The target is a GIY-YIG nuclease family protein from Aquificota, possibly a single domain of it.

Target sequence: MPWVENKGLYILVLKLAKETTITIGKLGTFTFPPGTYCYVGQARAHLRQRLARHCRKNKPLRWHIDYLLPHVEMQAILLFPPNDTAECALAQQVAKKGGIPFPPRFGASDCRCPGHLIHFPAHHTHRILPTPTKSRNPLQVDSSIPKM

Starting binder, a 63-residue minibinder: MEIAALYKFLKTLRKLIFFIYKGFDNVEIVSPRFVKFFFRATDEERREIEKFIREFYEESKKQ

Modelled complex:
Amino acid sequence: MPWVENKGLYILVLKLAKETTITIGKLGTFTFPPGTYCYVGQARAHLRQRLARHCRKNKPLRWHIDYLLPHVEMQAILLFPPNDTAECALAQQVAKKGGIPFPPRFGASDCRCPGHLIHFPAHHTHRILPTPTKSRNPLQVDSSIPKM
Amino acid sequence: MEIAALYKFLKTLRKLIFFIYKGFDNVEIVSPRFVKFFFRATDEERREIEKFIREFYEESKKQ
């Protein structure tokens, strides 16, 4: 229960409506194609406060993600139990769903993986968010979820 | 908290947080709106949020 325990792995599900050129701190300047971006992070403590900071508009630019967030719409936040070695593994699992790490080494200053930001072209959006089955009995919580 | 206010709160809460078991076992999914709602909530409302999340995990064990 990551939210209750205030620690865990997370994925920010972000939408970029139009191609946008952004300078990402010292990482470089990149032209971001439109589509969905999944940012993989982990908070070993203070997860709720970390997520609130990601949602805040007025803040110092400290992390690579801080330079991207003003240009995107945050659609959802997926939460997973904490795991000291799983951040890179989770980013790799997200990429295996048809996404590409982009730009290289985004959010990866403390690891050796290709990056923690995964891009999905617009036609692949359904592979990222868990979709309620179109069955007659969707997940009970899904019936109470507003379309965001 | 009054019974009517609690009922309205629980209806609102069901719109802001959901759980999905497809592709990622025991995935909690929250929205930016839920994050903001939580940080504006009273201590009583935060306890009801925790209770709601715990009850969902208990229900999920019946699958």

Structures and binding outcomes alike are computational inferences here, not observations.

Round 1 combined I20T in helix 1, F39S in helix 2 and I49F in helix 3. The sequence containing all three was predicted to bind the target more loosely, so the parent stayed as it was. I20 had only grazed target P130, and T20 held nothing steadily. F39 had covered target R48, Q49 and A52, while S39 just brushed A52. F49 did reach target W3, but I53 let go of it. Losing the broad F39 surface is a plausible cause, though the pose also shifted.

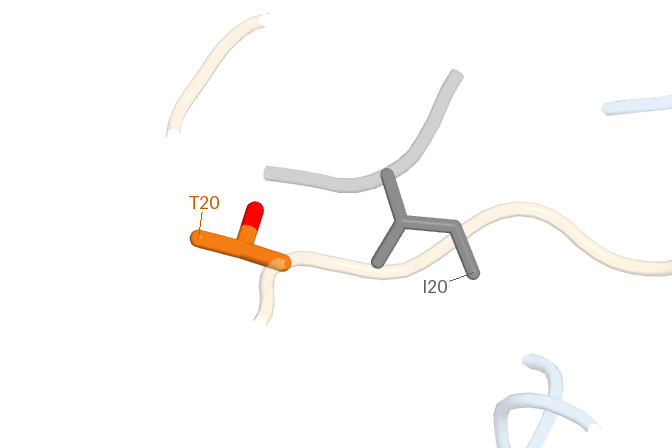
I20T, with the old binder laid onto the new pose and no target residue close enough to draw; in the close-ups the old side chain is gray, the new one orange and target residues blue. Only one of the repeated predictions is pictured each time, with dashes for its possible hydrogen bonds; the discussion ignores those that don't recur across predictions.

Round 2 was a single mutation, F34L, in helix 2. Predicted affinity increased relative to the parent, and L34 was carried forward. Both side chains sat against target W3, so the local contact survived. Elsewhere, L13 picked up target Q75 and A76, I20 picked up target V13, and I53 lost target V4. My inference is that the smaller leucine let the binder settle closer along helix 1.

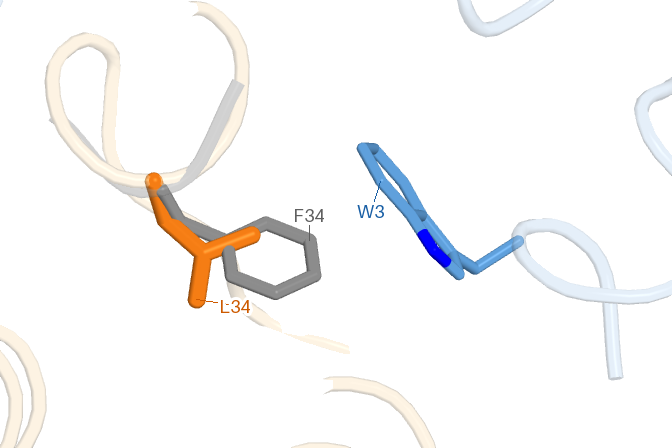
F34L beside target W3.

Round 3 put L34Q and V35I side by side in helix 2. Set against the parent, the variant was predicted to be far inferior, and it was dropped. L34 had rested on target W3, and V35 on target W3, L51, A52 and C55. With both changed, the model could no longer place either residue reliably. Polar glutamine next to a tryptophan is a likely problem, but the pair can't be separated.

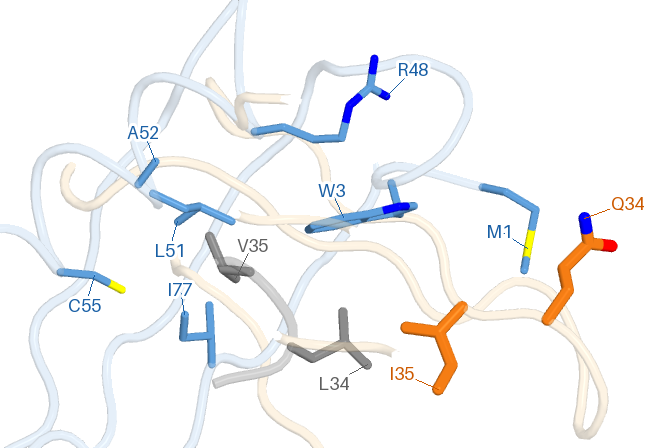
L34Q and V35I, laid onto the earlier design's pose, near target M1, W3, R48, L51, A52, C55 and I77.

Round 4 paired Y21V in helix 1 with F39T in helix 2. Relative to the parent, the pair seemed to strongly disfavor complex formation in the predictions, so the parent stood. V21 still touched target L78, as Y21 had. T39 kept only a light brush with target A52, where F39 had also covered R48 and Q49. The pose moved too, costing L13 its contact with A76, I20 its contact with V13 and V27 its contact with L78. The small threonine probably left too little surface.

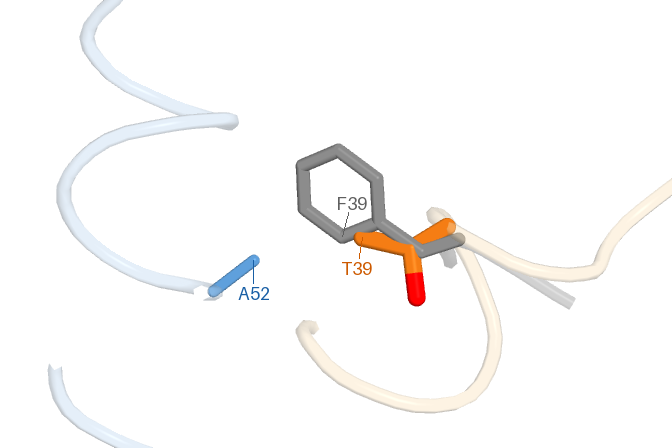
F39T near target A52, with the old binder laid onto the new pose.

Round 5 joined E28L in strand 1, F39D in helix 2 and I53L in helix 3. The binder's predicted hold on the target was stronger, and all three mutations were carried forward. E28 had made a side-chain H-bond to the backbone of target W3. L28 gave that up but kept target M1 and L79, along with the backbone pairing to L79. D39 retained only A52, and L53 added M1 to W3. Leucine suits the greasy M1 and L79, which may have helped, but nothing here isolates one mutation.

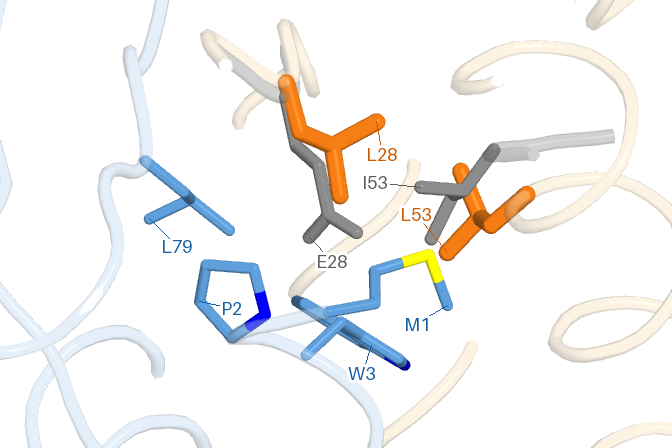
E28L and I53L near target M1, P2, W3 and L79.

Round 6 brought I29M in strand 1, L34A in helix 2 and L53K in helix 3. The sequence containing them was predicted to bind the target far more loosely, and it was set aside. In the parent, I29 sat on target L78 and L53 on target M1 and W3, while L34 no longer had a steady partner. None of the three new residues could be placed with confidence. Swapping a greasy L53 for a charged lysine is the likeliest trouble, though that remains a guess.

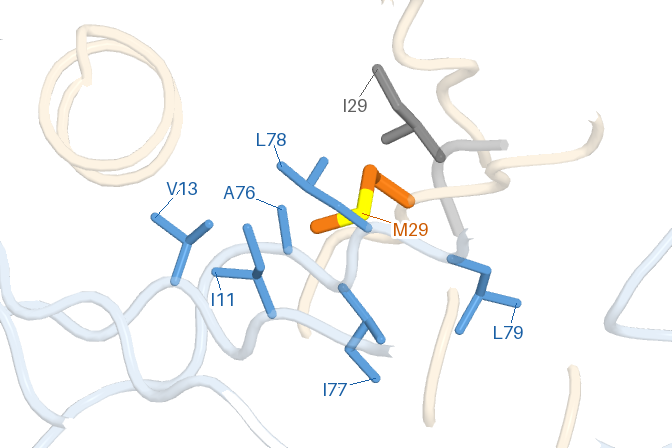
I29M, laid onto the earlier design's pose, near target I11, V13, A76, I77, L78 and L79.

Round 7 matched F19P, near the end of helix 1, with K36E in helix 2. Predicted affinity increased relative to the parent, and both mutations were carried forward. F19 had leaned on target F120; P19 sat against target I128 instead. E36 kept the contact with target C55 that K36 had made, and I17 gained A76. A compact, nonpolar proline is compatible with I128, but the contacts don't reveal which mutation mattered.

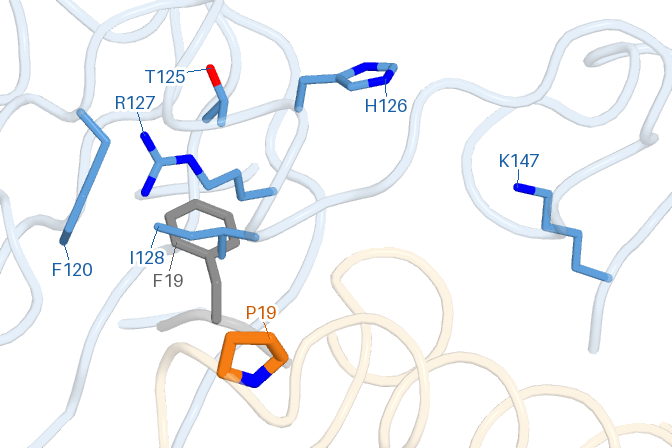
F19P near target F120, T125, H126, R127, I128 and K147.

Round 8 combined L6A and L13M in helix 1 with P32V at the start of helix 2. Set against the parent, the variant was predicted to be far inferior, so the parent held. Position 6 had no steady target contact before or after, and M13 stayed on target A76 as L13 had. V32 even added C55 to the M74 contact P32 already made. I17 lost A76, while L34 gained W3. Those contacts don't account for so large a drop.

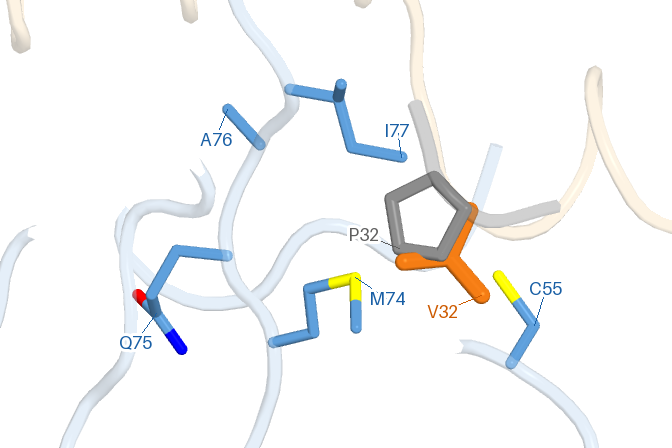
P32V near target C55, M74, Q75, A76 and I77.

Round 9 tried L6V in helix 1, P32M in helix 2 and L53I in helix 3. Relative to the parent, the trio seemed to strongly disfavor complex formation in the predictions, and it was not kept. V6 found target M148, M32 touched C55 as well as M74, and I53 touched M1 as well as W3. So local contacts grew while the prediction fell, and the contact list can't explain it.

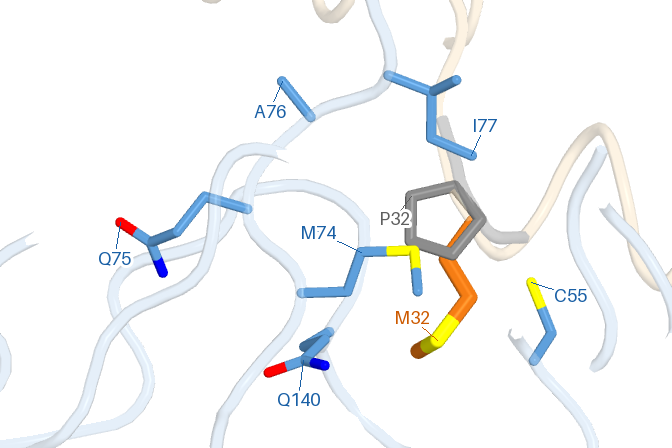
P32M near target C55, M74, Q75, A76, I77 and Q140.

Round 10 put M1F at the N-terminus together with V35I and D39Y in helix 2. The binder's predicted hold on the target was weaker, so the parent stayed. F1 touched nothing steadily, just like M1. I35 kept target W3, L51 and A52 but lost C55. Y39 gained a side-chain H-bond to the backbone of R48 and Q49, and covered R48, A52, I145 and P146. That is far more contact than D39 had with A52, yet it didn't rescue the trio; the extra bulk of I35 or Y39 may have cost something.

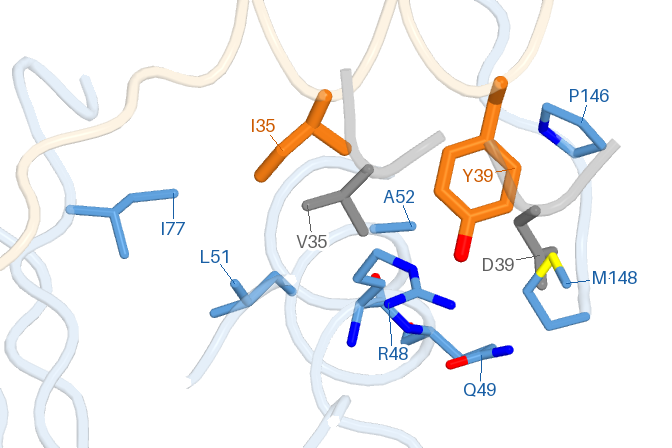
V35I and D39Y near target R48, Q49, L51, A52, I77, P146 and M148.

Round 11 was V27G alone, in the loop leading into strand 1. The sequence containing it was predicted to bind the target far more loosely, and the parent was unchanged. V27 had nestled against target L78 and F80; G27 only skimmed L79 and F80. As a single mutation, this one is readable: glycine has no side chain to fill the greasy spot, the likely reason for the loss.

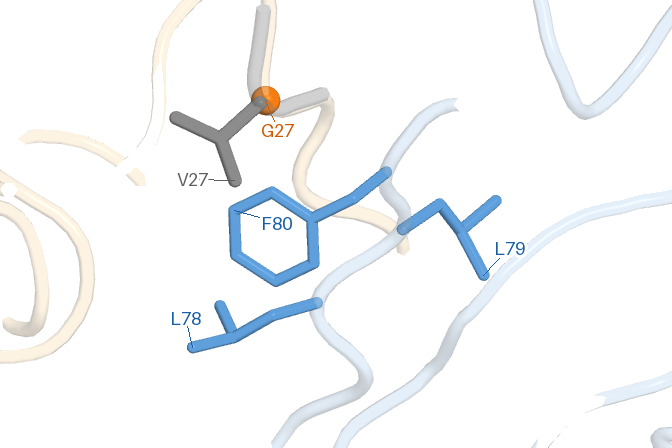
V27G near target L78, L79 and F80.

Round 12 kept V27G and added I17F in helix 1. Predicted affinity decreased relative to the parent, so neither mutation was adopted. F17 held target A76 and L129, as I17 had, and added V13 and Q75. G27 again had only faint contact. The drop was smaller than with V27G alone, so the larger aromatic at 17 may have recovered part of the loss, but not all of it.

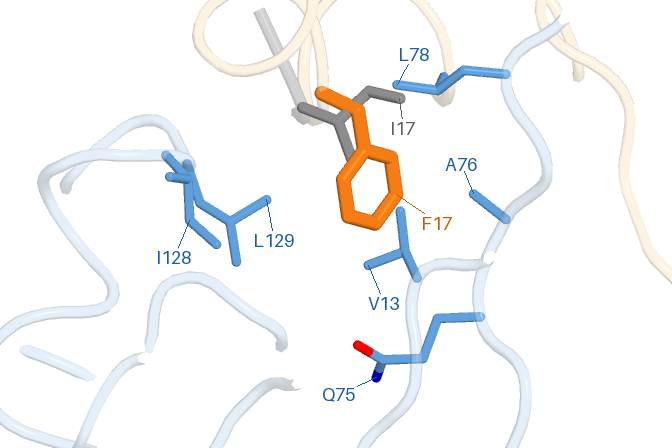
I17F near target V13, Q75, A76, L78, I128 and L129.

Round 13 combined L16R in helix 1, V27G in the loop and L34F in helix 2. Set against the parent, the variant was predicted to be far inferior and was dropped. R16 skirted the same target residues as L16 (I128, L129 and P130), plus I145. F34 regained W3, but G27 had the same weak contact as before. The missing V27 side chain probably accounts for much of this, with the other two unresolved.

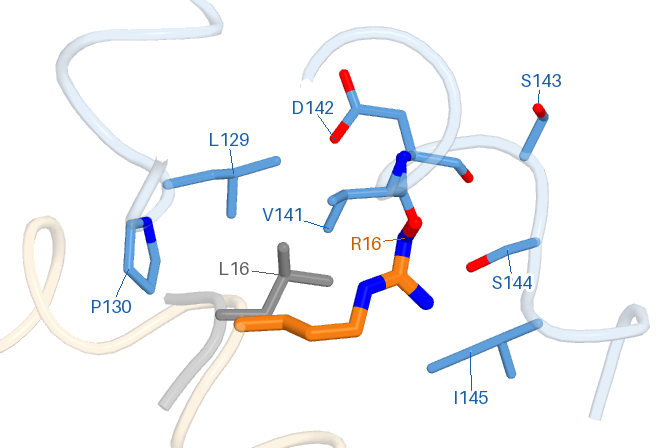
L16R near target L129, P130, V141, D142, S143, S144 and I145.

Round 14 joined F9Y in helix 1 with F37P and F38V in helix 2. Relative to the parent, these seemed to strongly disfavor complex formation in the predictions, so the parent stood. F9 had sat on target P138, and Y9 lost it. Position 37 touched nothing steadily either way, and V38 kept W3 and R48. Proline inside a helix tends to disrupt it, so F37P is a reasonable suspect.

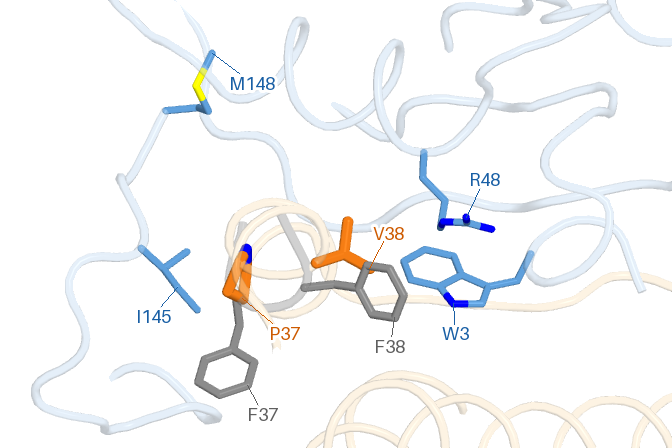
F37P and F38V near target W3, R48, I145 and M148.

Round 15 was V30I alone, in strand 1. The binder's predicted hold on the target was about unchanged, and the parent was retained. I30 kept everything V30 had: target W3, I77 and L79, plus the backbone pairing with I77. One extra carbon on an already greasy side chain apparently changed little.

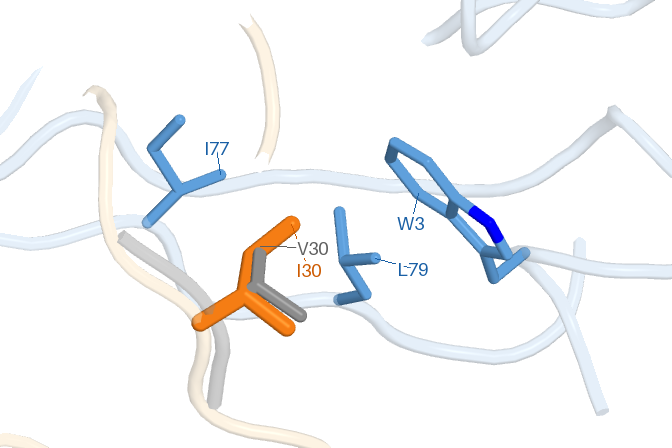
V30I near target W3, I77 and L79.

Round 16 combined L16R and Y21W in helix 1 with K22L in the loop after it. The sequence containing them was predicted to bind the target far more loosely, and it was rejected. R16 still only grazed L129 and P130. W21 swapped a faint touch on L78 for packing on K97, while L22 lost the backbone H-bond that K22 had made to K97. That lost bond may have hurt, but the trio can't be split.

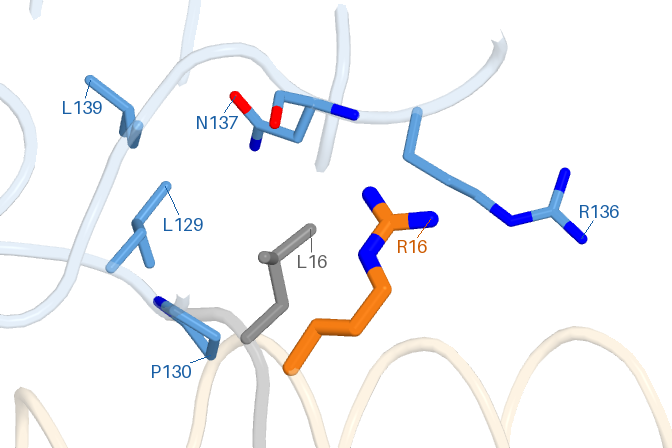
L16R near target L129, P130, R136, N137 and L139.

Round 17 was I20L alone, in helix 1. Predicted affinity roughly matched the parent, which was retained. L20 kept target V13, C38 and I128 and added F120, while I17 lost A76. Two greasy side chains of equal size seem interchangeable here.

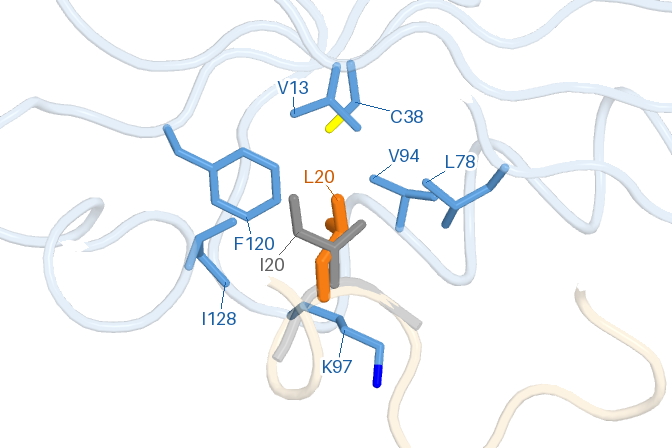
I20L near target V13, C38, L78, V94, K97, F120 and I128.

The overall best was therefore the round 7 design, carrying F19P, E28L, F34L, K36E, F39D and I53L. It was predicted to be far better than the start, with a confidently modelled interface.

Final sequence: MEIAALYKFLKTLRKLIFPIYKGFDNVLIVSPRLVEFFDRATDEERREIEKFLREFYEESKKQ

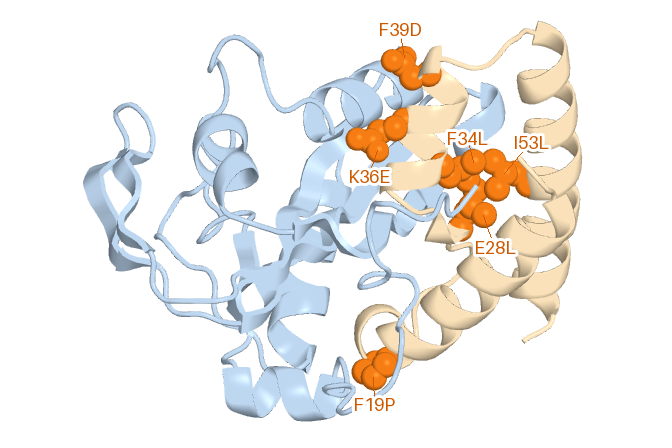
The whole final complex, with the target pale blue, the binder pale orange and the side chains that differ from the start shown as orange spheres.

So what does this target want? The predictions favor a greasy strand 1 and the loop before it. V27 should keep a real side chain against target L78 and F80, the clearest lesson here. Position 30 accepts valine or isoleucine against W3, I77 and L79, and L28 suits M1 and L79, though it arrived in a group. In helix 1, position 20 takes isoleucine or leucine against V13, C38 and I128, and I17 and L13 cover A76. K22 is worth leaving alone for its backbone H-bond to K97.

In helix 2, leucine beat phenylalanine at 34 when tested alone, while glutamine and alanine appeared only in failing groups. Keep V35 against W3, L51, A52 and C55, since isoleucine lost in both combinations that carried it. P32 also looks best kept: valine and methionine both added contact but sat in much weaker groups. D39 is tentative, as it came in with two other mutations, but serine, threonine and tyrosine all sat in losing sets. In helix 3, L53 is a sensible greasy partner for W3, and lysine there is a risk.

Above all, don't count contacts and assume tighter binding: several rounds gained contacts and were still predicted to be worse.